# Mutating an antibody Fv against a Thermosipho ferredoxin

The starting design is an antibody Fv with these heavy and light chains: VH: QVQLQHSGGGLEQPGGSLRISCAASGFTFRFSRFSWVRQAPGKGLQWVSTIWVVEADTHYADSVRGRFTVSRDTSKNMVYLQMNSLRVEDTALYYCVKGKGHLHFWGQGTLVTVSS VL: DIQMTQSPATLSVSPGETVTLSCRASQSIGNNLAWYRHKAGQAPMILVSGASTRQSGAPARFSGSGYGTEFTLTITSLQSEDFAVYYCLQYLNSRWTFGQGTKVEVK

Its target is the thioredoxin-like [2Fe-2S] ferredoxin from Thermosipho: MNNLKKINVEICVGTACHLMGSNALVNMVETLSDEVKKHLNFKYSLCFGDCNKGHTPPIVRVNDTTYTSVTPEKLREIIFSCLEEIK

A model of the two together, with the target as the first chain:
């Protein structure tokens, strides 16, 4: 059994998040090393409902935690923090 | 227990070079992010550089870009800051900082003095 | 780069008082802000991240708030170990900046 533990990364690509730069998040994830990528379940979503809470896009959900105002650097830090816990 | 042990430091002349080091233990080194933060005498904290270990991805403050190089050795769990073309304004206590979303675990620092 | 401006520069107060420190960003940083306490002779200690999330090991008397460009740290019932310099840090992108610091000193 060689199942790797996976980190679920869901990037909002709805209109507001796209206008605020969610594409840069997608590009950063695609540049991660294969060693990191093998631990990711990556998918897109159109809306998490967080725009109604006054939070700034882009919105990302990682393992059921929702993050706002996400930059590529912030997302990288979140992913690597999760990787440290996989051991 | 996250542990960060500083080494190196000391006195150097302007234009000289010095390497400072940070030995890390108590966590998975490969997926870590490390930063160098410095504090000049009587001044505030200043971010200097960052390295993501697994990617070897590096970032620098403008004041040190082209003169300083951050690097790591994954076999020794070491982070390095190579400081070239030193200036008097580089005099500071240099902290090694392990990230956890931000600058979370700080070493005790090592002093670098640049004077003629 | 994003400039971080802290106010006041110095605050003279008595133990047991409640104080509020301010940090302003030159552009919106969302909630990408952390607060540190830096006592002389020690490494800085993180108190708050995400503008309002108190960190493990930070005393309950510390609370942060703010979003965008305006942020505050409140210290209720100030203790002897709280006389120190406080820094805010923006971590929105890969080029991080600290504020210049607020010194909290005994009156």
């Amino acid at each position: 059994m060689n199942n790797l533990k996976k980190i679920n990364v869901e990037i909002c690509v709805g209109t507001a998040c796209h206008l605020m730069g969610s594409n840069a998040l997608v590009n950063m994830v695609e540049t991660l090393s294969d060693e990191v990528k093998k631990h990711l379940n990556f998918k897109y979503s159109l809306c998490f409902g967080d725009c109604n809470k006054g939070h700034t896009p882009p919105i990302v959900r990682v393992n059921d935690t929702t993050y706002t105002s996400v930059t590529p650097e912030k997302l990288r830090e979140i992913i690597f923090s999760c990787l440290e816990e996989i051991k | 227990q996250v542990q960060l042990q500083h080494s190196g430091g000391g006195l150097e002349q302007p234009g000289g070079s010095l390497r400072i080091s940070c030995a890390a233990s108590g966590f998975t080194f490969r997926f870590s992010r490390f930063s160098w933060v410095r504090q000049a005498p009587g001044k505030g904290l200043q971010w200097v550089s960052t390295i993501w270990v697994v990617e070897a991805d590096t970032h620098y403050a403008d004041s040190v870009r082209g003169r300083f190089t951050v690097s790591r050795d994954t076999s020794k769990n070491m982070v390095y800051l190579q400081m070239n073309s030193l200036r008097v304004e580089d005099t500071a206590l240099y902290y090694c900082v392990k990230g956890k979303g931000h600058l979370h675990f700080w070493g005790q620092g090592t002093l670098v003095t640049v004077s003629s | 780069d994003i400039q971080m401006t802290q106010s006041p520069a110095t605050l003279s107060v008595s133990p047991g008082e409640t104080v509020t420190l301010s940090c302003r960003a030159s552009q919106s940083i969302g909630n990408n802000l952390a607060w540190y306490r830096h006592k002389a002779g020690q490494a800085p200690m993180i108190l708050v991240s995400g503008a309002s999330t108190r960190q493990s090991g930070a005393p309950a008397r510390f609370s942060g708030s703010g979003y965008g460009t305006e942020f505050t740290l409140t210290i209720t019932s100030l203790q002897s170990e709280d006389f120190a310099v406080y820094y805010c840090l923006q971590y929105l992108n890969s080029r991080w900046t600290f504020g210049q610091g607020t010194k909290v000193e005994v009156k």

All structures and binding effects here are predicted by computation, and none is measured experimentally. Numbering is sequential along each chain. Binder residues are marked heavy or light, and unmarked residues belong to the target.

The Fv sits on a largely helical, acidic surface. Heavy W52, heavy V54 and heavy E55 gather around target F80, and heavy E55 also hydrogen-bonds to S33. Heavy F31 lies against E35 and L83. Salt bridges join heavy R30 to E35, heavy R33 to E77, heavy D57 to R76 and heavy K98 to E84. Light S94 rests on E73, while light Y67 hydrogen-bonds to T56 and S69.

1. What does heavy F31L/G101L with light L92F/S94T do? Heavy F31 contacts E35 and L83, the heavy G101 backbone hydrogen-bonds to E77, light L92 grazes T71, and light S94 meets E73. The variant ranks lower, so the start remains the working design. No reliable binding arrangement emerges, leaving no contacts to identify the harmful mutation.

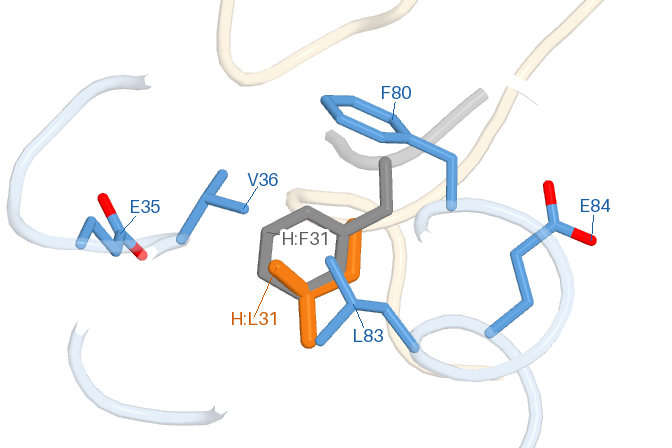
Heavy F31L is shown near target E35 and L83, with the old side chain gray, the new one orange and target residues blue. Throughout, dashed lines are the polar contacts of just the one model drawn; the description keeps to bonds found in a majority of the models.

2. How does heavy R30V/W52R fare, replacing a salt bridge to E35 and a ring lying on R76, E77 and F80? It ranks about level and is not kept. The Fv shifts, heavy V30 makes no lasting contact, and the hydrogen bonds to S33 disappear. Heavy R52 stays against F80 and pairs with E77 and E84, which may offset the losses.

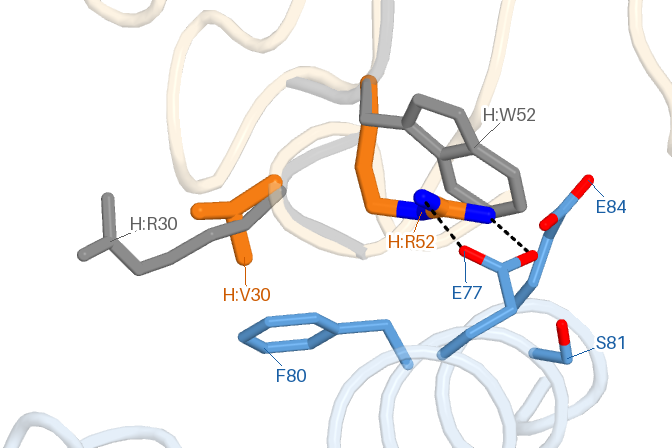
Heavy W52R/R30V appears with target E77, F80 and E84, the old binder superimposed on the new pose.

3. What follows from heavy R33F/E55D with light G30A/S94N? Heavy R33 pairs with E77, heavy E55 engages S33 and F80, light G30 has no stable partner, and light S94 touches E73. The combination is computed to be unfavorable, and its placement is uncertain. Losing a positive charge beside the acidic helix is one plausible cause.

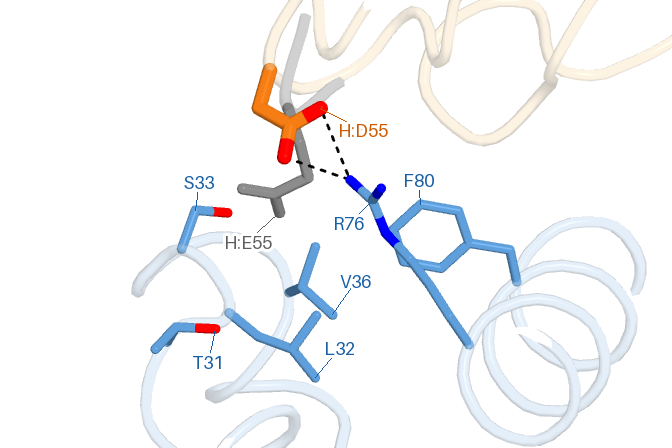
Heavy E55D is shown near target S33, R76 and F80.

4. Where does heavy F31Q with light N93D rank, given that the phenylalanine rests on E35 and L83 and the asparagine only brushes E73? It ranks lower, with no dependable pose. Glutamine may suit the nonpolar L83 poorly, and the aspartate may be repelled by E73.

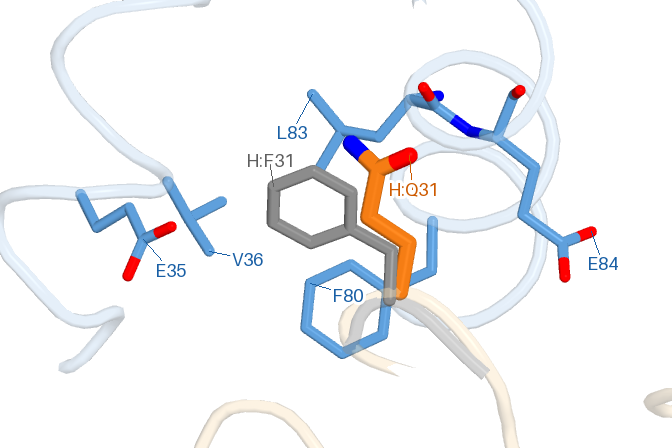
Heavy F31Q is overlaid on the earlier pose beside target E35 and L83.

5. What happens when heavy R33A/V54K replaces the partner of E77 and the valine against V36 and F80? The pair is expected to reduce affinity. The Fv cannot be placed reliably, perhaps because a salt bridge is removed while a charge enters a hydrophobic spot.

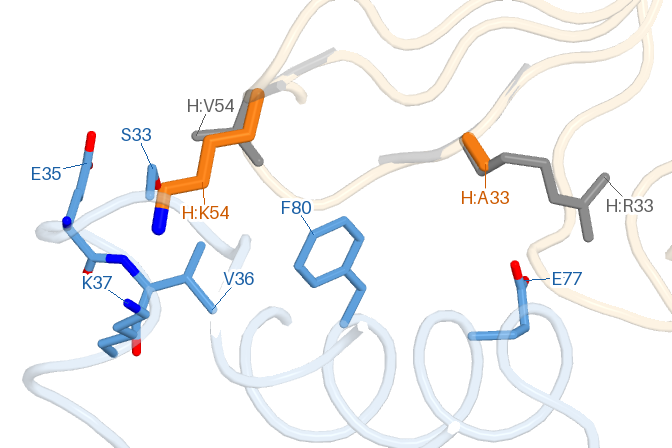
Heavy V54K/R33A is laid onto the earlier pose near target V36, E77 and F80.

6. How does heavy R30W/F31I/E55P/D57E compare? The first two positions contact E35, heavy F31 also meets L83, heavy E55 bonds to S33, and heavy D57 pairs with R76. This variant ranks lower and has no well-defined pose. Proline cannot reproduce glutamate's side-chain hydrogen bonds and may bend the loop, though any of the mutations could contribute.

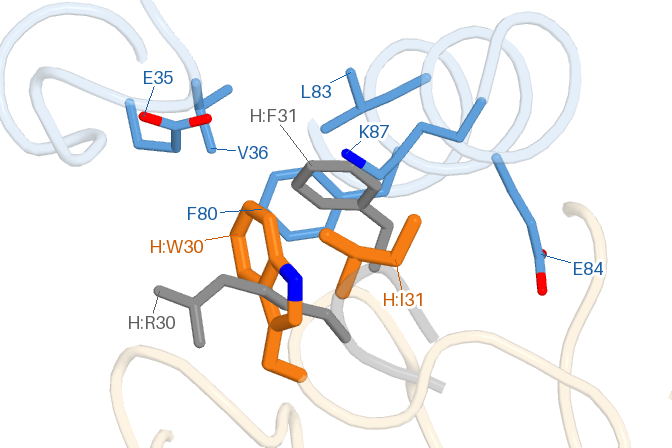
Heavy F31I/R30W is shown with target E35, L83 and K87.

7. What is the effect of heavy T28N/R33L, where the threonine skims E84 and K87 and the arginine pairs with E77? It is computed to be unfavorable, and no convincing complex forms. Since the threonine is peripheral, the missing arginine charge seems the likelier cause.

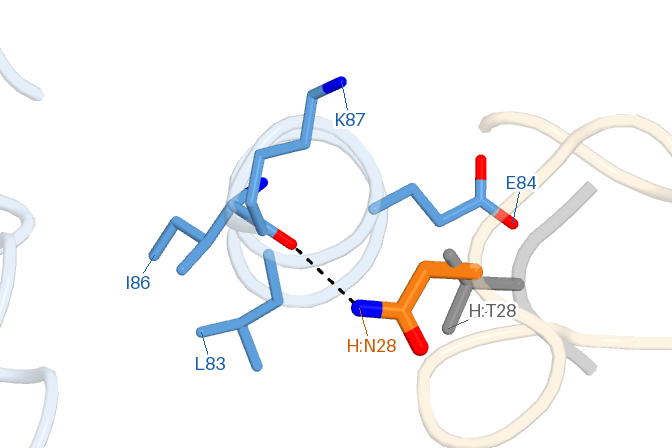
Heavy T28N appears beside target E84 and K87.

8. What comes of heavy D57I with light S94F, which replace a salt bridge to R76 and a contact with E73? Predicted affinity is essentially unchanged, and the working design stays. In a shifted pose, heavy I57 lies against R76 and F80, light F94 grazes E73 and E77, and heavy R33 gains a bridge to E84. Nonpolar contact may compensate for the lost ion pair.

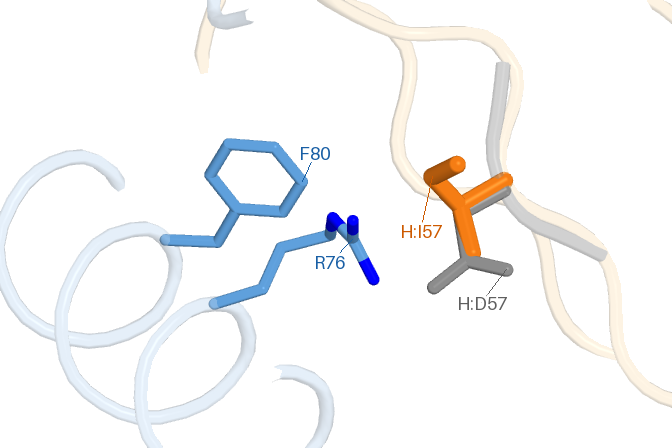
Heavy D57I is shown with target R76 and F80, the old binder superimposed on the new pose.

9. How does heavy K100I with light S94I fare? The lysine only brushes E77 and S81, and the serine rests on E73. The pair is expected to enhance affinity greatly and becomes the working design. Heavy I100 nestles against E77, F80 and E84, whereas light I94 hardly reaches E73. The new heavy-chain packing probably explains the gain, although neither mutation is tested alone.

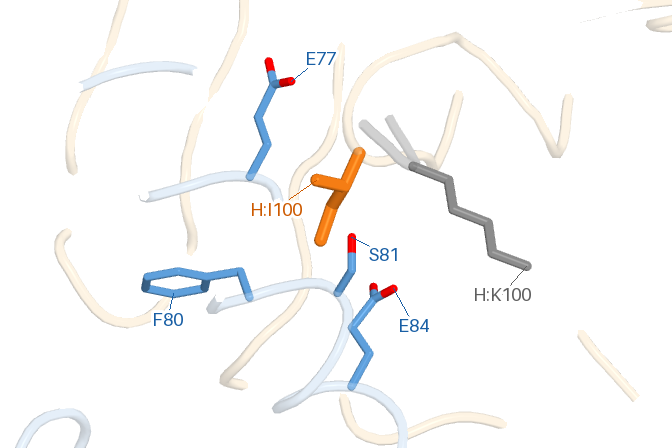
Heavy K100I appears among target E77, F80, S81 and E84.

10. What does heavy R30K/F31G/D57E with light L92A do to this design? Heavy R30 pairs with E35, heavy F31 lies on H39 and L83, heavy D57 pairs with R76, and light L92 has no consistent contact. The variant ranks far lower, with an unresolved pose. Both charge-bearing substitutions are conservative, so suspicion falls on glycine, which removes the ring and loosens the backbone, though altered salt-bridge geometry may also matter.

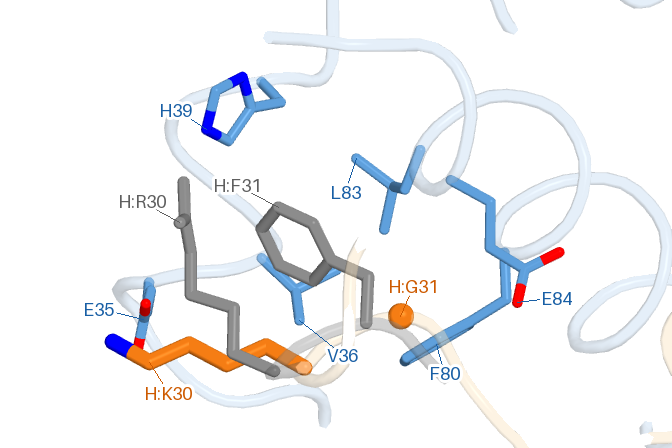
Heavy F31G/R30K is overlaid on the earlier pose near target E35, H39 and L83.

11. Where does heavy R30T/R33G/I100K/G101L rank? The arginines pair with E35 and E77, the isoleucine contacts E77, F80 and E84, and the glycine skims E77. The set is computed to be strongly unfavorable and yields no trustworthy placement. Giving up both salt bridges along with the isoleucine packing probably removes too much support.

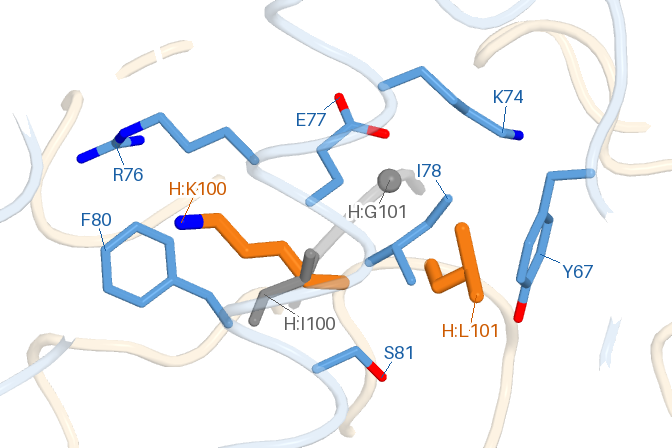
Heavy I100K/G101L is shown near target E77, F80 and S81.

12. What results from heavy W52D/I100L, when both old residues lie against E77 and F80? Affinity is expected to fall sharply, and the pose becomes uncertain. Arginine is tolerated at heavy position 52 in variant 2, so aspartate may fail by being short and negative beside E77. The different branching of leucine could add to the cost.

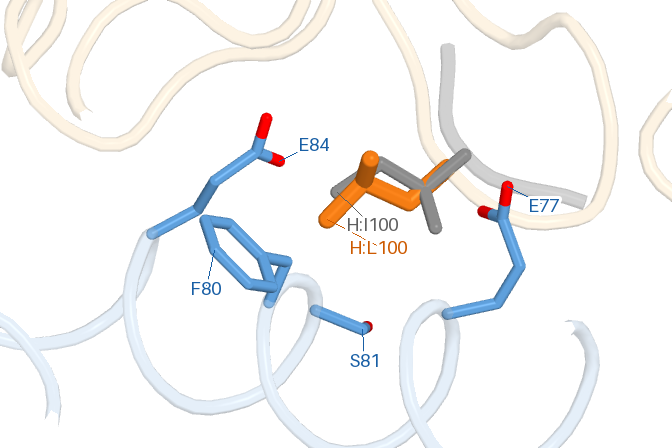
Heavy I100L appears with target E77, F80 and E84.

13. How does heavy D57W/I100K compare, replacing the partner of R76 and the isoleucine on E77, F80 and E84? It ranks higher and is carried forward. Heavy W57 spreads across E73, R76, E77 and F80, heavy K100 just reaches E84, and heavy R33 switches from E77 to E84. The broad indole ring appears to more than repay the lost isoleucine packing.

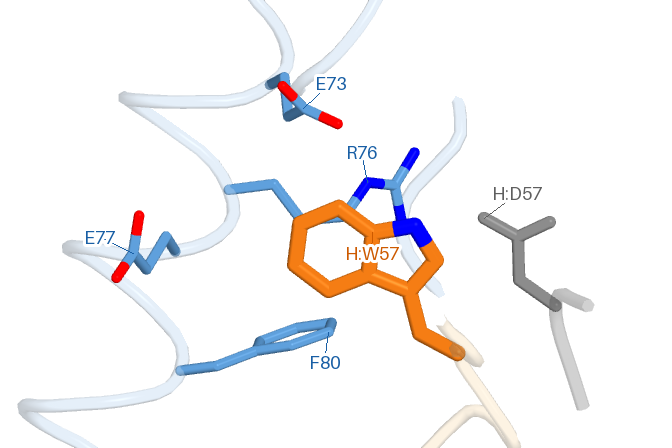
Heavy D57W is shown against target E73, R76, E77 and F80.

14. What happens with heavy R30T/W57D, which changes the arginine paired with E35 and the ring spanning E73, R76, E77 and F80? The variant ranks far lower. Heavy T30 scarcely meets E35, while heavy D57 bridges to R76 and touches F80. Because variant 2 loses heavy R30 without a net penalty, removing the tryptophan is probably the larger cost.

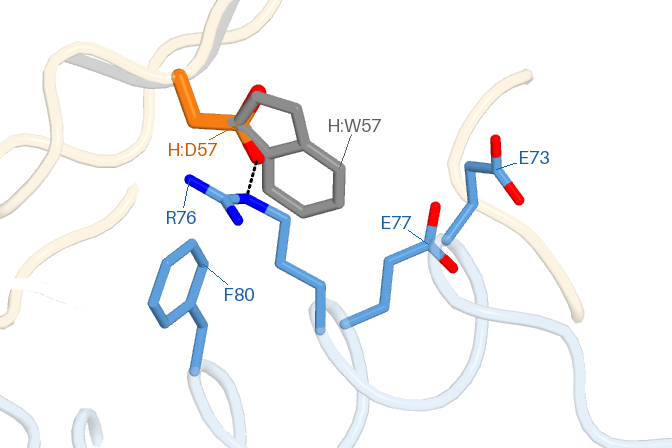
Heavy W57D is shown against target E73, R76, E77 and F80.

15. What is the effect of heavy G101K with light I29V/G30D/I94S? Heavy G101 grazes E84, light I29 and light G30 lack stable target contacts, and light I94 rests on E73 and E77. The combination is computed to be favorable and becomes the working design. Light S94 hydrogen-bonds to E77 through both backbone and side chain, while heavy K101 brushes E84 and E85. Those bonds and the added positive charge may both help. Light V29 and light D30 make no lasting contact, so any contribution from them is unexplained.

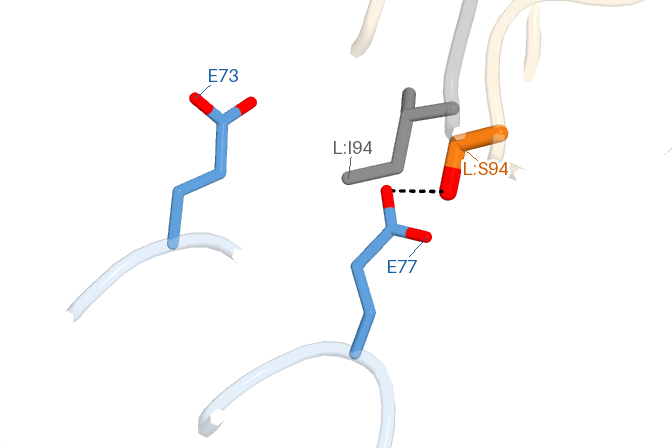
Light I94S appears beside target E73 and E77.

16. How does heavy E55D/K100H fare? The glutamate bonds to S33, pairs with R76 and contacts L32, V36 and F80, while the lysine lies on E85. The ranking hardly moves, and the variant is not adopted. Heavy D55 retains the S33 bonds and F80 contact but loses the R76 bridge, and heavy H100 rests on E84. Preserving the hydrogen bonds may be enough here.

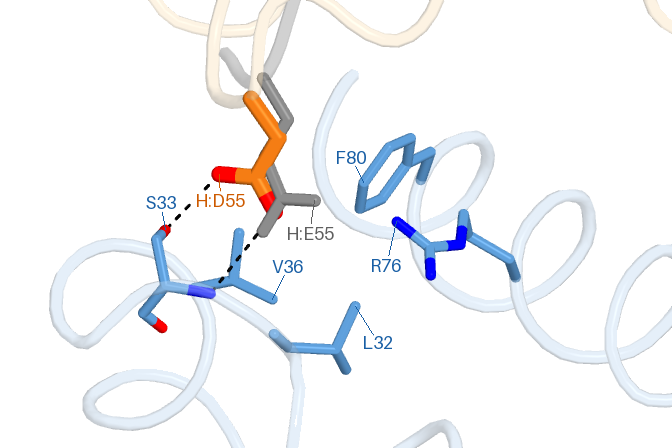
Heavy E55D is shown with target L32, S33, V36, R76 and F80.

The best design overall is variant 15: VH: QVQLQHSGGGLEQPGGSLRISCAASGFTFRFSRFSWVRQAPGKGLQWVSTIWVVEAWTHYADSVRGRFTVSRDTSKNMVYLQMNSLRVEDTALYYCVKGKKHLHFWGQGTLVTVSS VL: DIQMTQSPATLSVSPGETVTLSCRASQSVDNNLAWYRHKAGQAPMILVSGASTRQSGAPARFSGSGYGTEFTLTITSLQSEDFAVYYCLQYLNSRWTFGQGTKVEVK

It differs from the start by heavy D57W/G101K and light I29V/G30D. It ranks far higher than the start, although its interface is predicted with only moderate confidence.

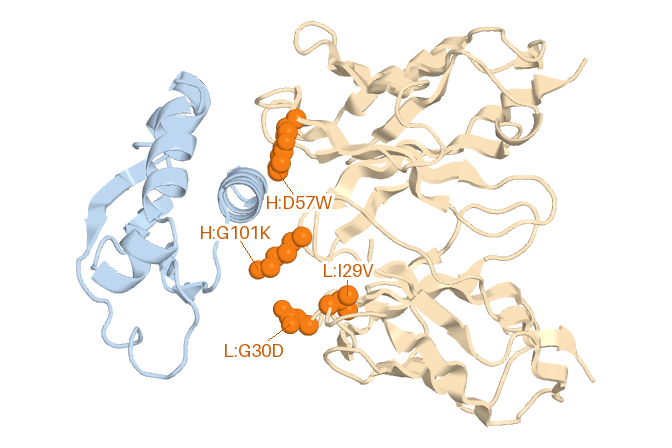
The final complex shows the target in pale blue and the binder in pale orange, with side chains that differ from the start as orange spheres.

The predictions favor broad packing around target F80, bordered by polar and positive partners for the surrounding glutamates. Since every variant combines mutations, individual preferences remain inferences. Tryptophans at heavy positions 52 and 57 and valine at heavy 54 form the center, with heavy F31 covering H39 and L83. Isoleucine at heavy 100 offers other useful packing but is dispensable once heavy W57 is present. At the rim, the predictions favor heavy R33 facing E77 or E84, an acidic side chain at heavy 55 to accept hydrogen bonds from S33, and, in the final setting, light S94 bonding to E77. Heavy R30 pairs with E35 but seems more replaceable.

The changes to avoid are those found in lower-ranking variants: uncharged replacements for heavy R33, smaller nonaromatic replacements for heavy F31, aspartate at heavy 52, lysine at heavy 54, leucine at heavy 101, and an acidic residue in place of heavy W57.